The target was a Rho termination factor N-terminal domain-containing protein from Streptococcus, possibly a single domain of it. The site comprised a helical surface and neighbouring loops, including the C-terminal tail.

Target sequence: MKKYIKENQVYTVQEGSELETQLIADGFEELAEDAKSELGKLNVKELTALALSHGLEVPEKAKKPEILKLLESNGVTIDE

The binder was a 112-residue nanobody, numbered sequentially rather than by an antibody scheme.

Starting sequence: EVQLVESGGGLVQAGGSLRLSCVASGITISRRYMAWYRQPPGNERDWVATIIRSRPIYADSVKGRFTVSRDNAKNTLYLQMNSLEPEDTATYYCWDRRYDIWGQGTLVTVSS

All structures and binding effects were computed estimates that only experiments could confirm. Initially, the binder's Tyr33, Trp47, Thr50 and Ile57 gathered around target Glu46, while its Ile52, Arg53 and Arg55 lay against target Ile78.

## Variant 1: R55P

Given R55P, the binder was predicted to bind far worse. Arg55, in CDR2, had packed against target Leu50 and Ile78 and hydrogen-bonded to the backbone of Thr77 and Ile78. No reliable pose emerged with proline, which cannot donate such bonds and may have distorted the loop.

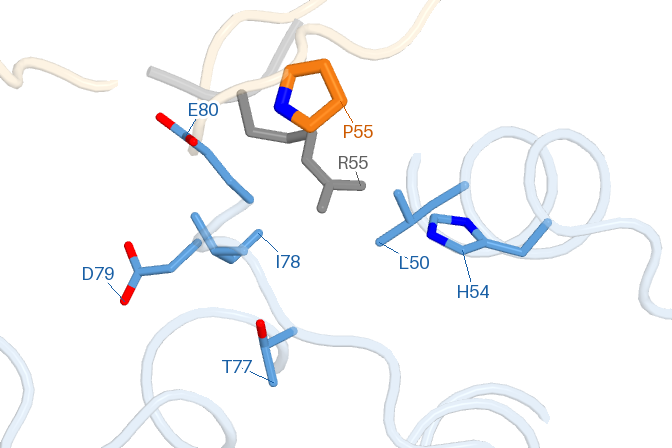
R55P overlaid on the earlier pose near target Leu50, Thr77 and Ile78, with the old side chain gray, the new one orange and target residues blue. Throughout, dashed lines are the polar contacts of just the one model drawn; the description keeps to bonds found in a majority of the models.

## Variant 2: T28S and R32Y

These CDR1 edits weakened predicted binding and left the pose uncertain. Thr28 had only grazed target Glu29, and Arg32 had no stable partner, so the contacts did not explain the decline.

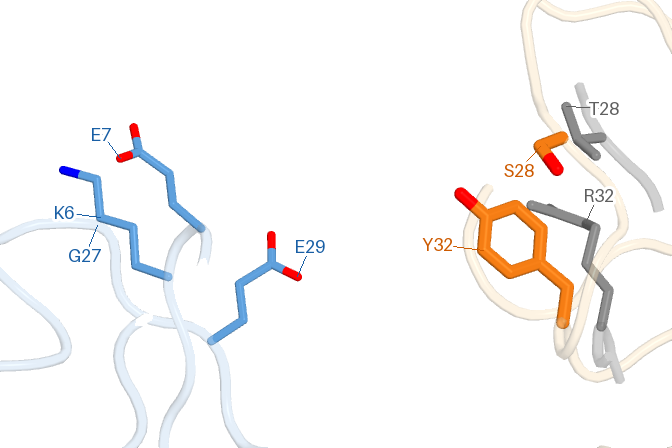
T28S and R32Y with target Lys6, Glu7, Gly27 and Glu29.

## Variant 3: Y33F and Y99K

This mutant was expected to bind less avidly than the working design. Tyr33, in CDR1, had packed against target Lys41, Leu42 and Glu46, hydrogen-bonding to Glu46 and the Lys41 backbone. Phenylalanine lacks the necessary hydroxyl and lay against target Glu38 and Ile78 in a shifted pose. In CDR3, Lys99 lost the tyrosine's faint contact with target Ile24. New polar contacts elsewhere apparently did not compensate.

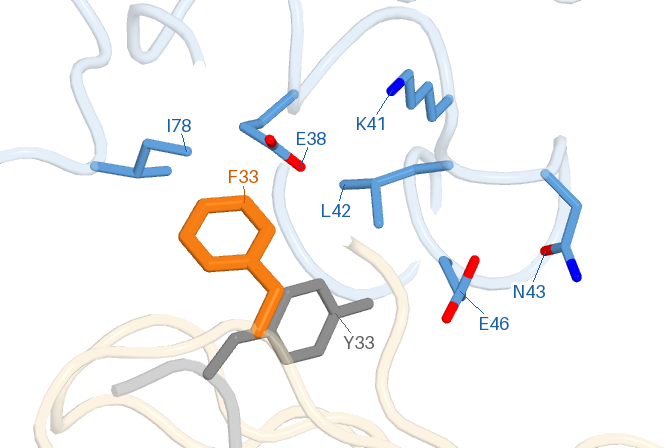
Y33F with target Glu38, Lys41, Leu42, Glu46 and Ile78.

## Variant 4: R32G and R53I

With these edits, binding was predicted to be far worse, and no dependable pose was found. Binder Arg32 had lacked a steady contact, but Arg53 in CDR2 had packed against target Glu38 and Ile78 and formed a salt bridge with Asp79. Losing that charge beside acidic residues was a plausible cause, although glycine may also have loosened CDR1.

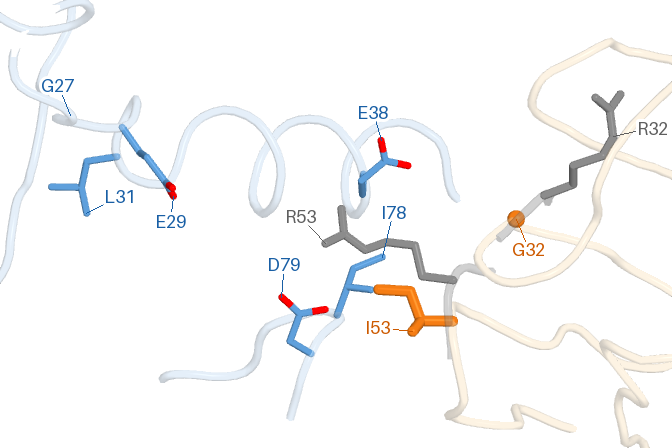
R53I and R32G with target Glu29, Glu38, Ile78 and Asp79.

## Variant 5: R55Y

R55Y made the modelled binder stick far less tightly, with no credible placement. A rigid aromatic ring was probably ill suited to replace arginine's hydrogen bonds to the target's tail backbone.

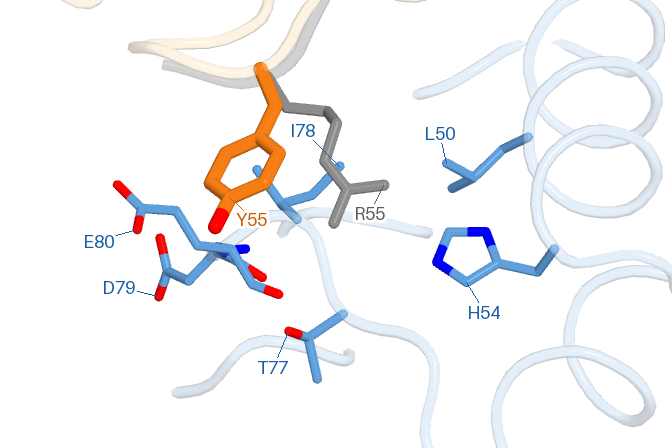
R55Y overlaid on the earlier pose near target Leu50, Thr77 and Ile78.

## Variant 6: R98N

The R98N mutant was expected to bind about as well as the working design. Arg98, in CDR3, had only brushed target Ile24 and Glu30, so little was lost when asparagine made no lasting contact. Binder Arg97 gained a hydrogen bond to the target's Lys41 backbone.

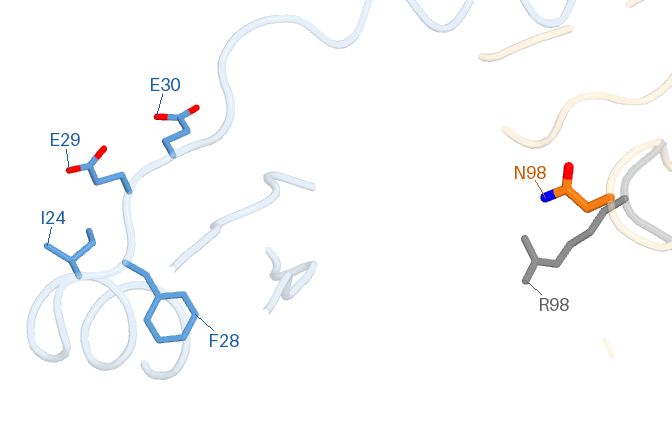
R98N with target Ile24, Phe28, Glu29 and Glu30.

## Variant 7: Y33R

Given Y33R, the binder was predicted to bind far worse and could not be placed reliably. Tyrosine had rested on target Lys41, Leu42 and Glu46. Although arginine could in principle pair with Glu46, a positive charge beside Lys41 may have been unfavourable.

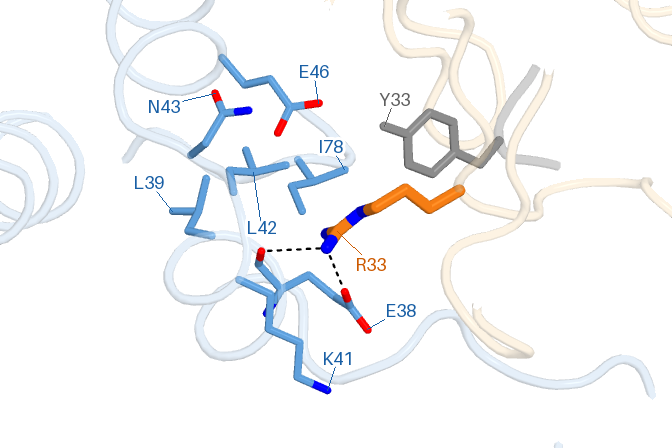
Y33R with target Lys41, Leu42 and Glu46.

## Variant 8: T28S and R98H

These edits left predicted binding essentially unchanged. Ser28 lost threonine's marginal contact with target Glu29, and His98 still skimmed target Ile24. The tolerance of T28S here suggested that R32Y had caused the decline in variant 2.

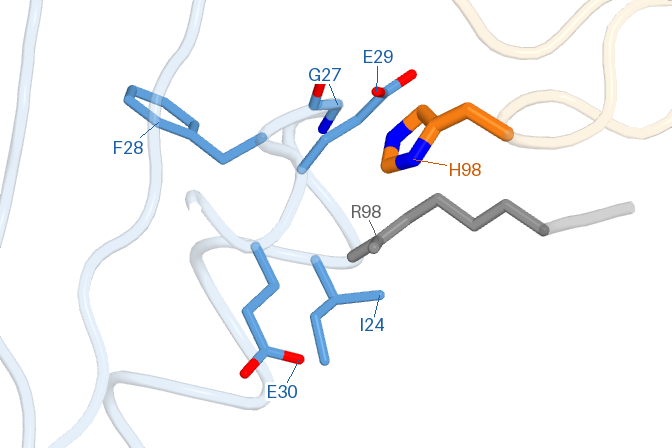
R98H with target Ile24, Glu29 and Glu30.

## Variant 9: R98Y

The R98Y mutant was expected to bind less avidly. Tyrosine found no steady partner, and the pose shifted. Losing arginine's light contacts with target Ile24 and Glu30 did not explain this, since asparagine had lost them harmlessly.

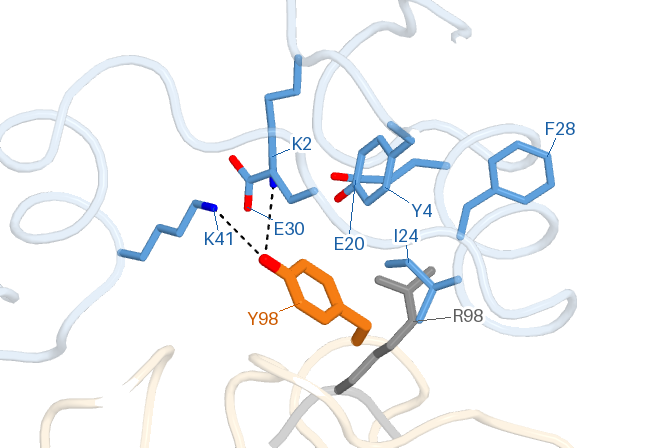
R98Y with target Ile24, Glu30 and Lys41.

## Variant 10: T50N and R53Y

With these CDR2 edits, predicted binding fell sharply and the pose was unresolved. Thr50 had hydrogen-bonded to target Glu46, and Arg53 had paired with target Asp79. Asparagine changes the donor geometry and tyrosine removes the charge, so either could have been responsible.

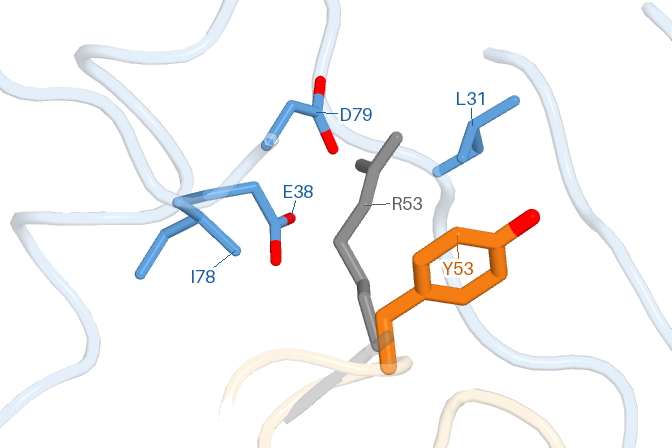
R53Y overlaid on the earlier pose near target Glu38, Ile78 and Asp79.

## Variant 11: I52Y and R55N

This pair made the modelled binder stick far less tightly, without a trustworthy pose. Ile52 had packed against target Leu42 and Ile78, where tyrosine may have been too bulky. Asn55 may also have failed to replace arginine's bonds to the target backbone.

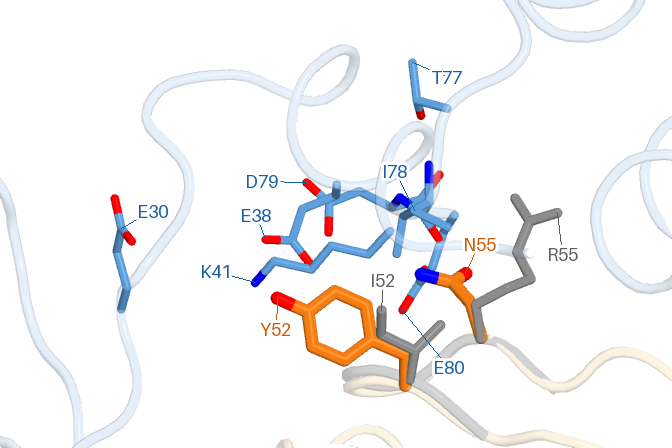
I52Y and R55N overlaid on the earlier pose near target Glu38, Thr77 and Ile78.

## Variant 12: T50D and R55H

This mutant was expected to bind far less avidly, and no convincing complex emerged. Asp50 replaced a hydrogen-bond donor to target Glu46 with a like charge, probably causing repulsion. His55 also put a ring where flexible arginine had reached the target's tail.

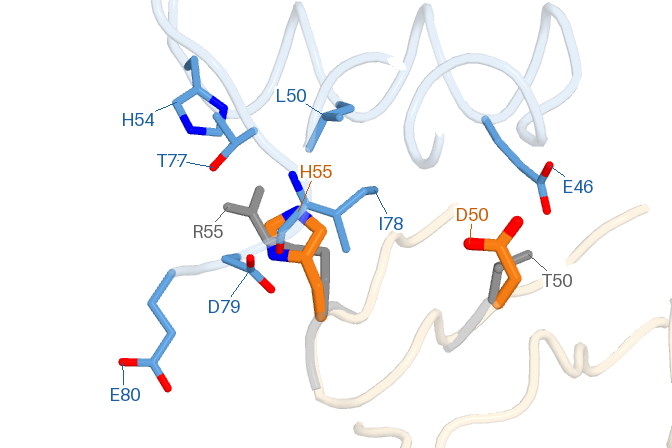
R55H and T50D overlaid on the earlier pose near target Glu46, Leu50 and Ile78.

## Variant 13: Y33P and R98E

Given these edits, the binder was predicted to bind about as before. Pro33 kept none of tyrosine's contacts, but the formerly peripheral position 98 now formed a salt bridge with target Lys41. Binder Asp46 and Arg97 also paired with target Lys45 and Glu46, respectively, and these bridges may have offset the loss.

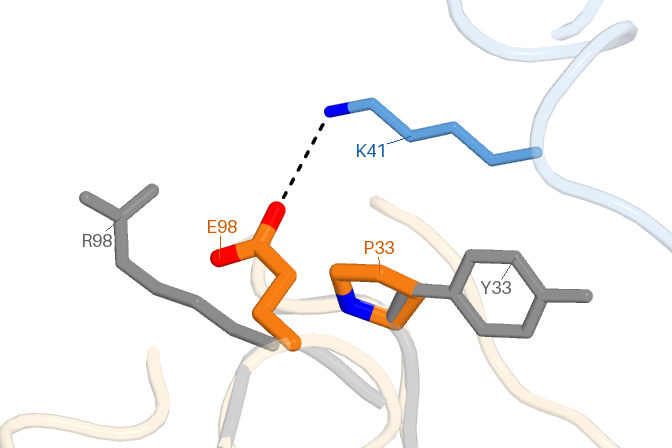
Y33P and R98E with target Lys41, the old binder overlaid on the new pose.

## Variant 14: S54N and R98E

These edits tightened predicted binding, and the variant replaced the starting sequence as the working design. Position 54, in CDR2, had no steady target contact before or after, and Glu98 had none either. The contacts therefore explained neither the gain nor which edit supplied it.

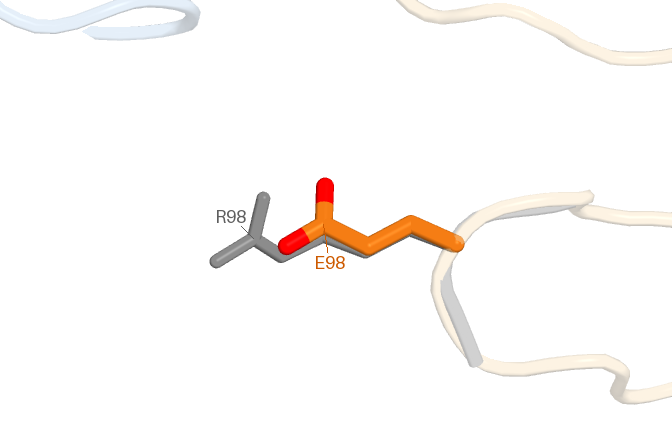
R98E, with the old binder overlaid on the new pose and no target residue close enough to draw.

## Variant 15: Y33L and R55S

This mutant was expected to bind more avidly, and both edits were carried forward. Leu33 kept the packing on target Lys41 and Leu42 without tyrosine's hydrogen bonds. In the preceding design, Arg55 had contacted target Leu50, Ile78 and Glu80, bonding to the backbone of the latter two. Ser55 instead packed on Ile78 and bonded to the Asp79 backbone.

The pose shifted, separating binder Ile52 from target Leu42 and breaking binder Arg53's bridge to Asp79. The smaller side chains may together have allowed a better fit.

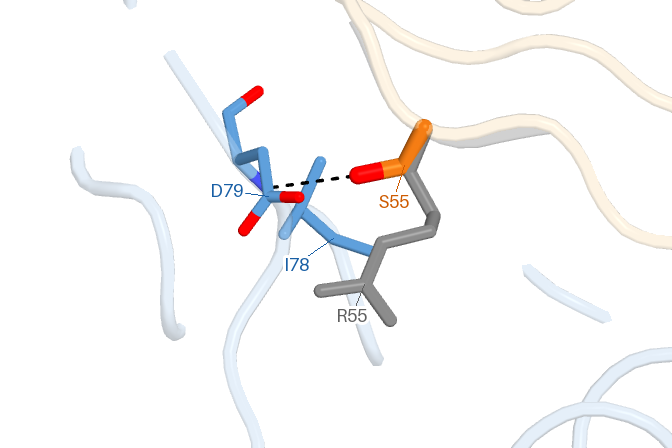
R55S with target Ile78 and Asp79, the old binder overlaid on the new pose.

## Variant 16: S55Q

Given S55Q, the binder was predicted to bind better still, and this became the working design. Glutamine kept the hydrogen bond to the target's Asp79 backbone and extended the packing from Ile78 to Leu50 and Asp79. Its longer, flexible side chain probably filled the space better, even though binder Leu33 lost contact with target Leu42.

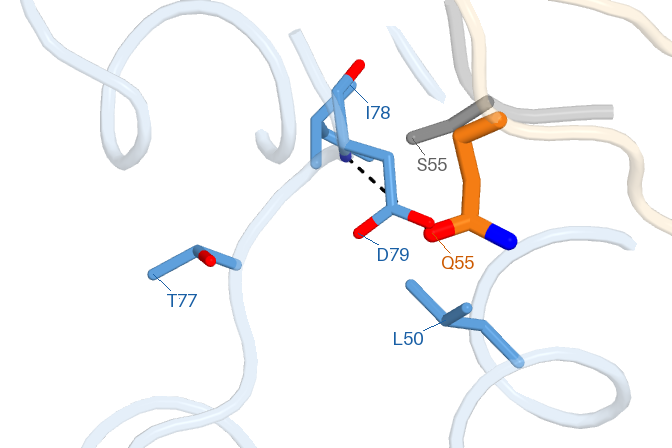
S55Q with target Leu50, Thr77, Ile78 and Asp79.

## Variant 17: R32Y and Q55Y

These edits made the modelled binder stick far less tightly. Tyr32 gained packing on target Glu38 and Lys41, and Tyr55 still touched target Leu50 and Ile78, but the backbone bond to Asp79 disappeared. Binder Arg31 and Arg53 lost their salt bridges to target Glu80, and Arg53 left Ile78. Added aromatic packing apparently could not replace these interactions with the tail.

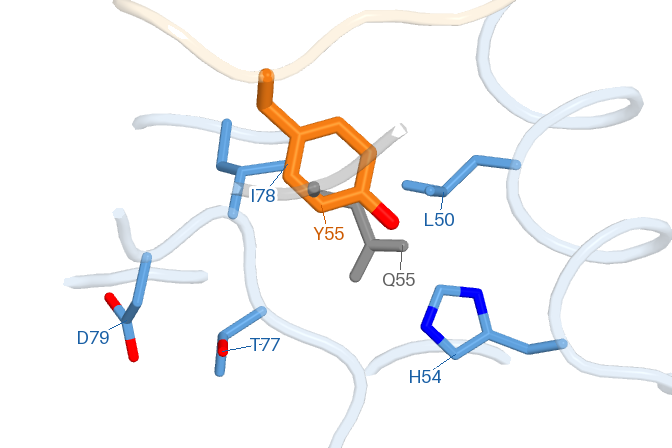
Q55Y with target Leu50, Thr77, Ile78 and Asp79.

## The resulting design

Variant 16 was best overall, carrying Y33L, S54N, R55Q and R98E. It was predicted to bind far better than the starting design, with a confidently modelled interface.

Final sequence: EVQLVESGGGLVQAGGSLRLSCVASGITISRRLMAWYRQPPGNERDWVATIIRNQPIYADSVKGRFTVSRDNAKNTLYLQMNSLEPEDTATYYCWDREYDIWGQGTLVTVSS

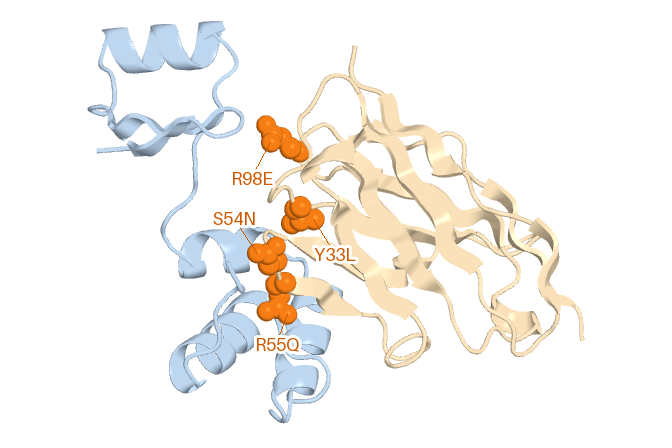
The final complex, with the target pale blue, the binder pale orange and side chains that differ from the start as orange spheres.

## What the predictions favoured

On the target's helical surface, the predictions favoured a small hydrogen-bond donor, binder Thr50, against Glu46. Binder Trp47 and Ile57 supplied hydrophobic packing across target Leu42, Lys45, Glu46, Ala49 and Leu50. Binder Leu33 rested on target Lys41, whose backbone accepted a hydrogen bond from binder Arg97. Tyrosine was thus replaceable at position 33, at least alongside other edits.

At the acidic tail, the predictions favoured positive charges and backbone hydrogen bonds. Binder Arg31 and Arg53 paired with target Glu80, and Arg53 also with Glu38, while binder Ile52 covered target Ile78. Binder Asn54 bonded to the backbone of Asp79 and Glu80 in the final pose. Position 55 was best served by glutamine, which combined packing with a backbone bond.

The predictions argued against proline or tyrosine at binder position 55, arginine at 33 and tyrosine at 98. Replacing Arg32, Thr50, Ile52 or Arg53 also looked unfavourable, although each was changed only together with another edit.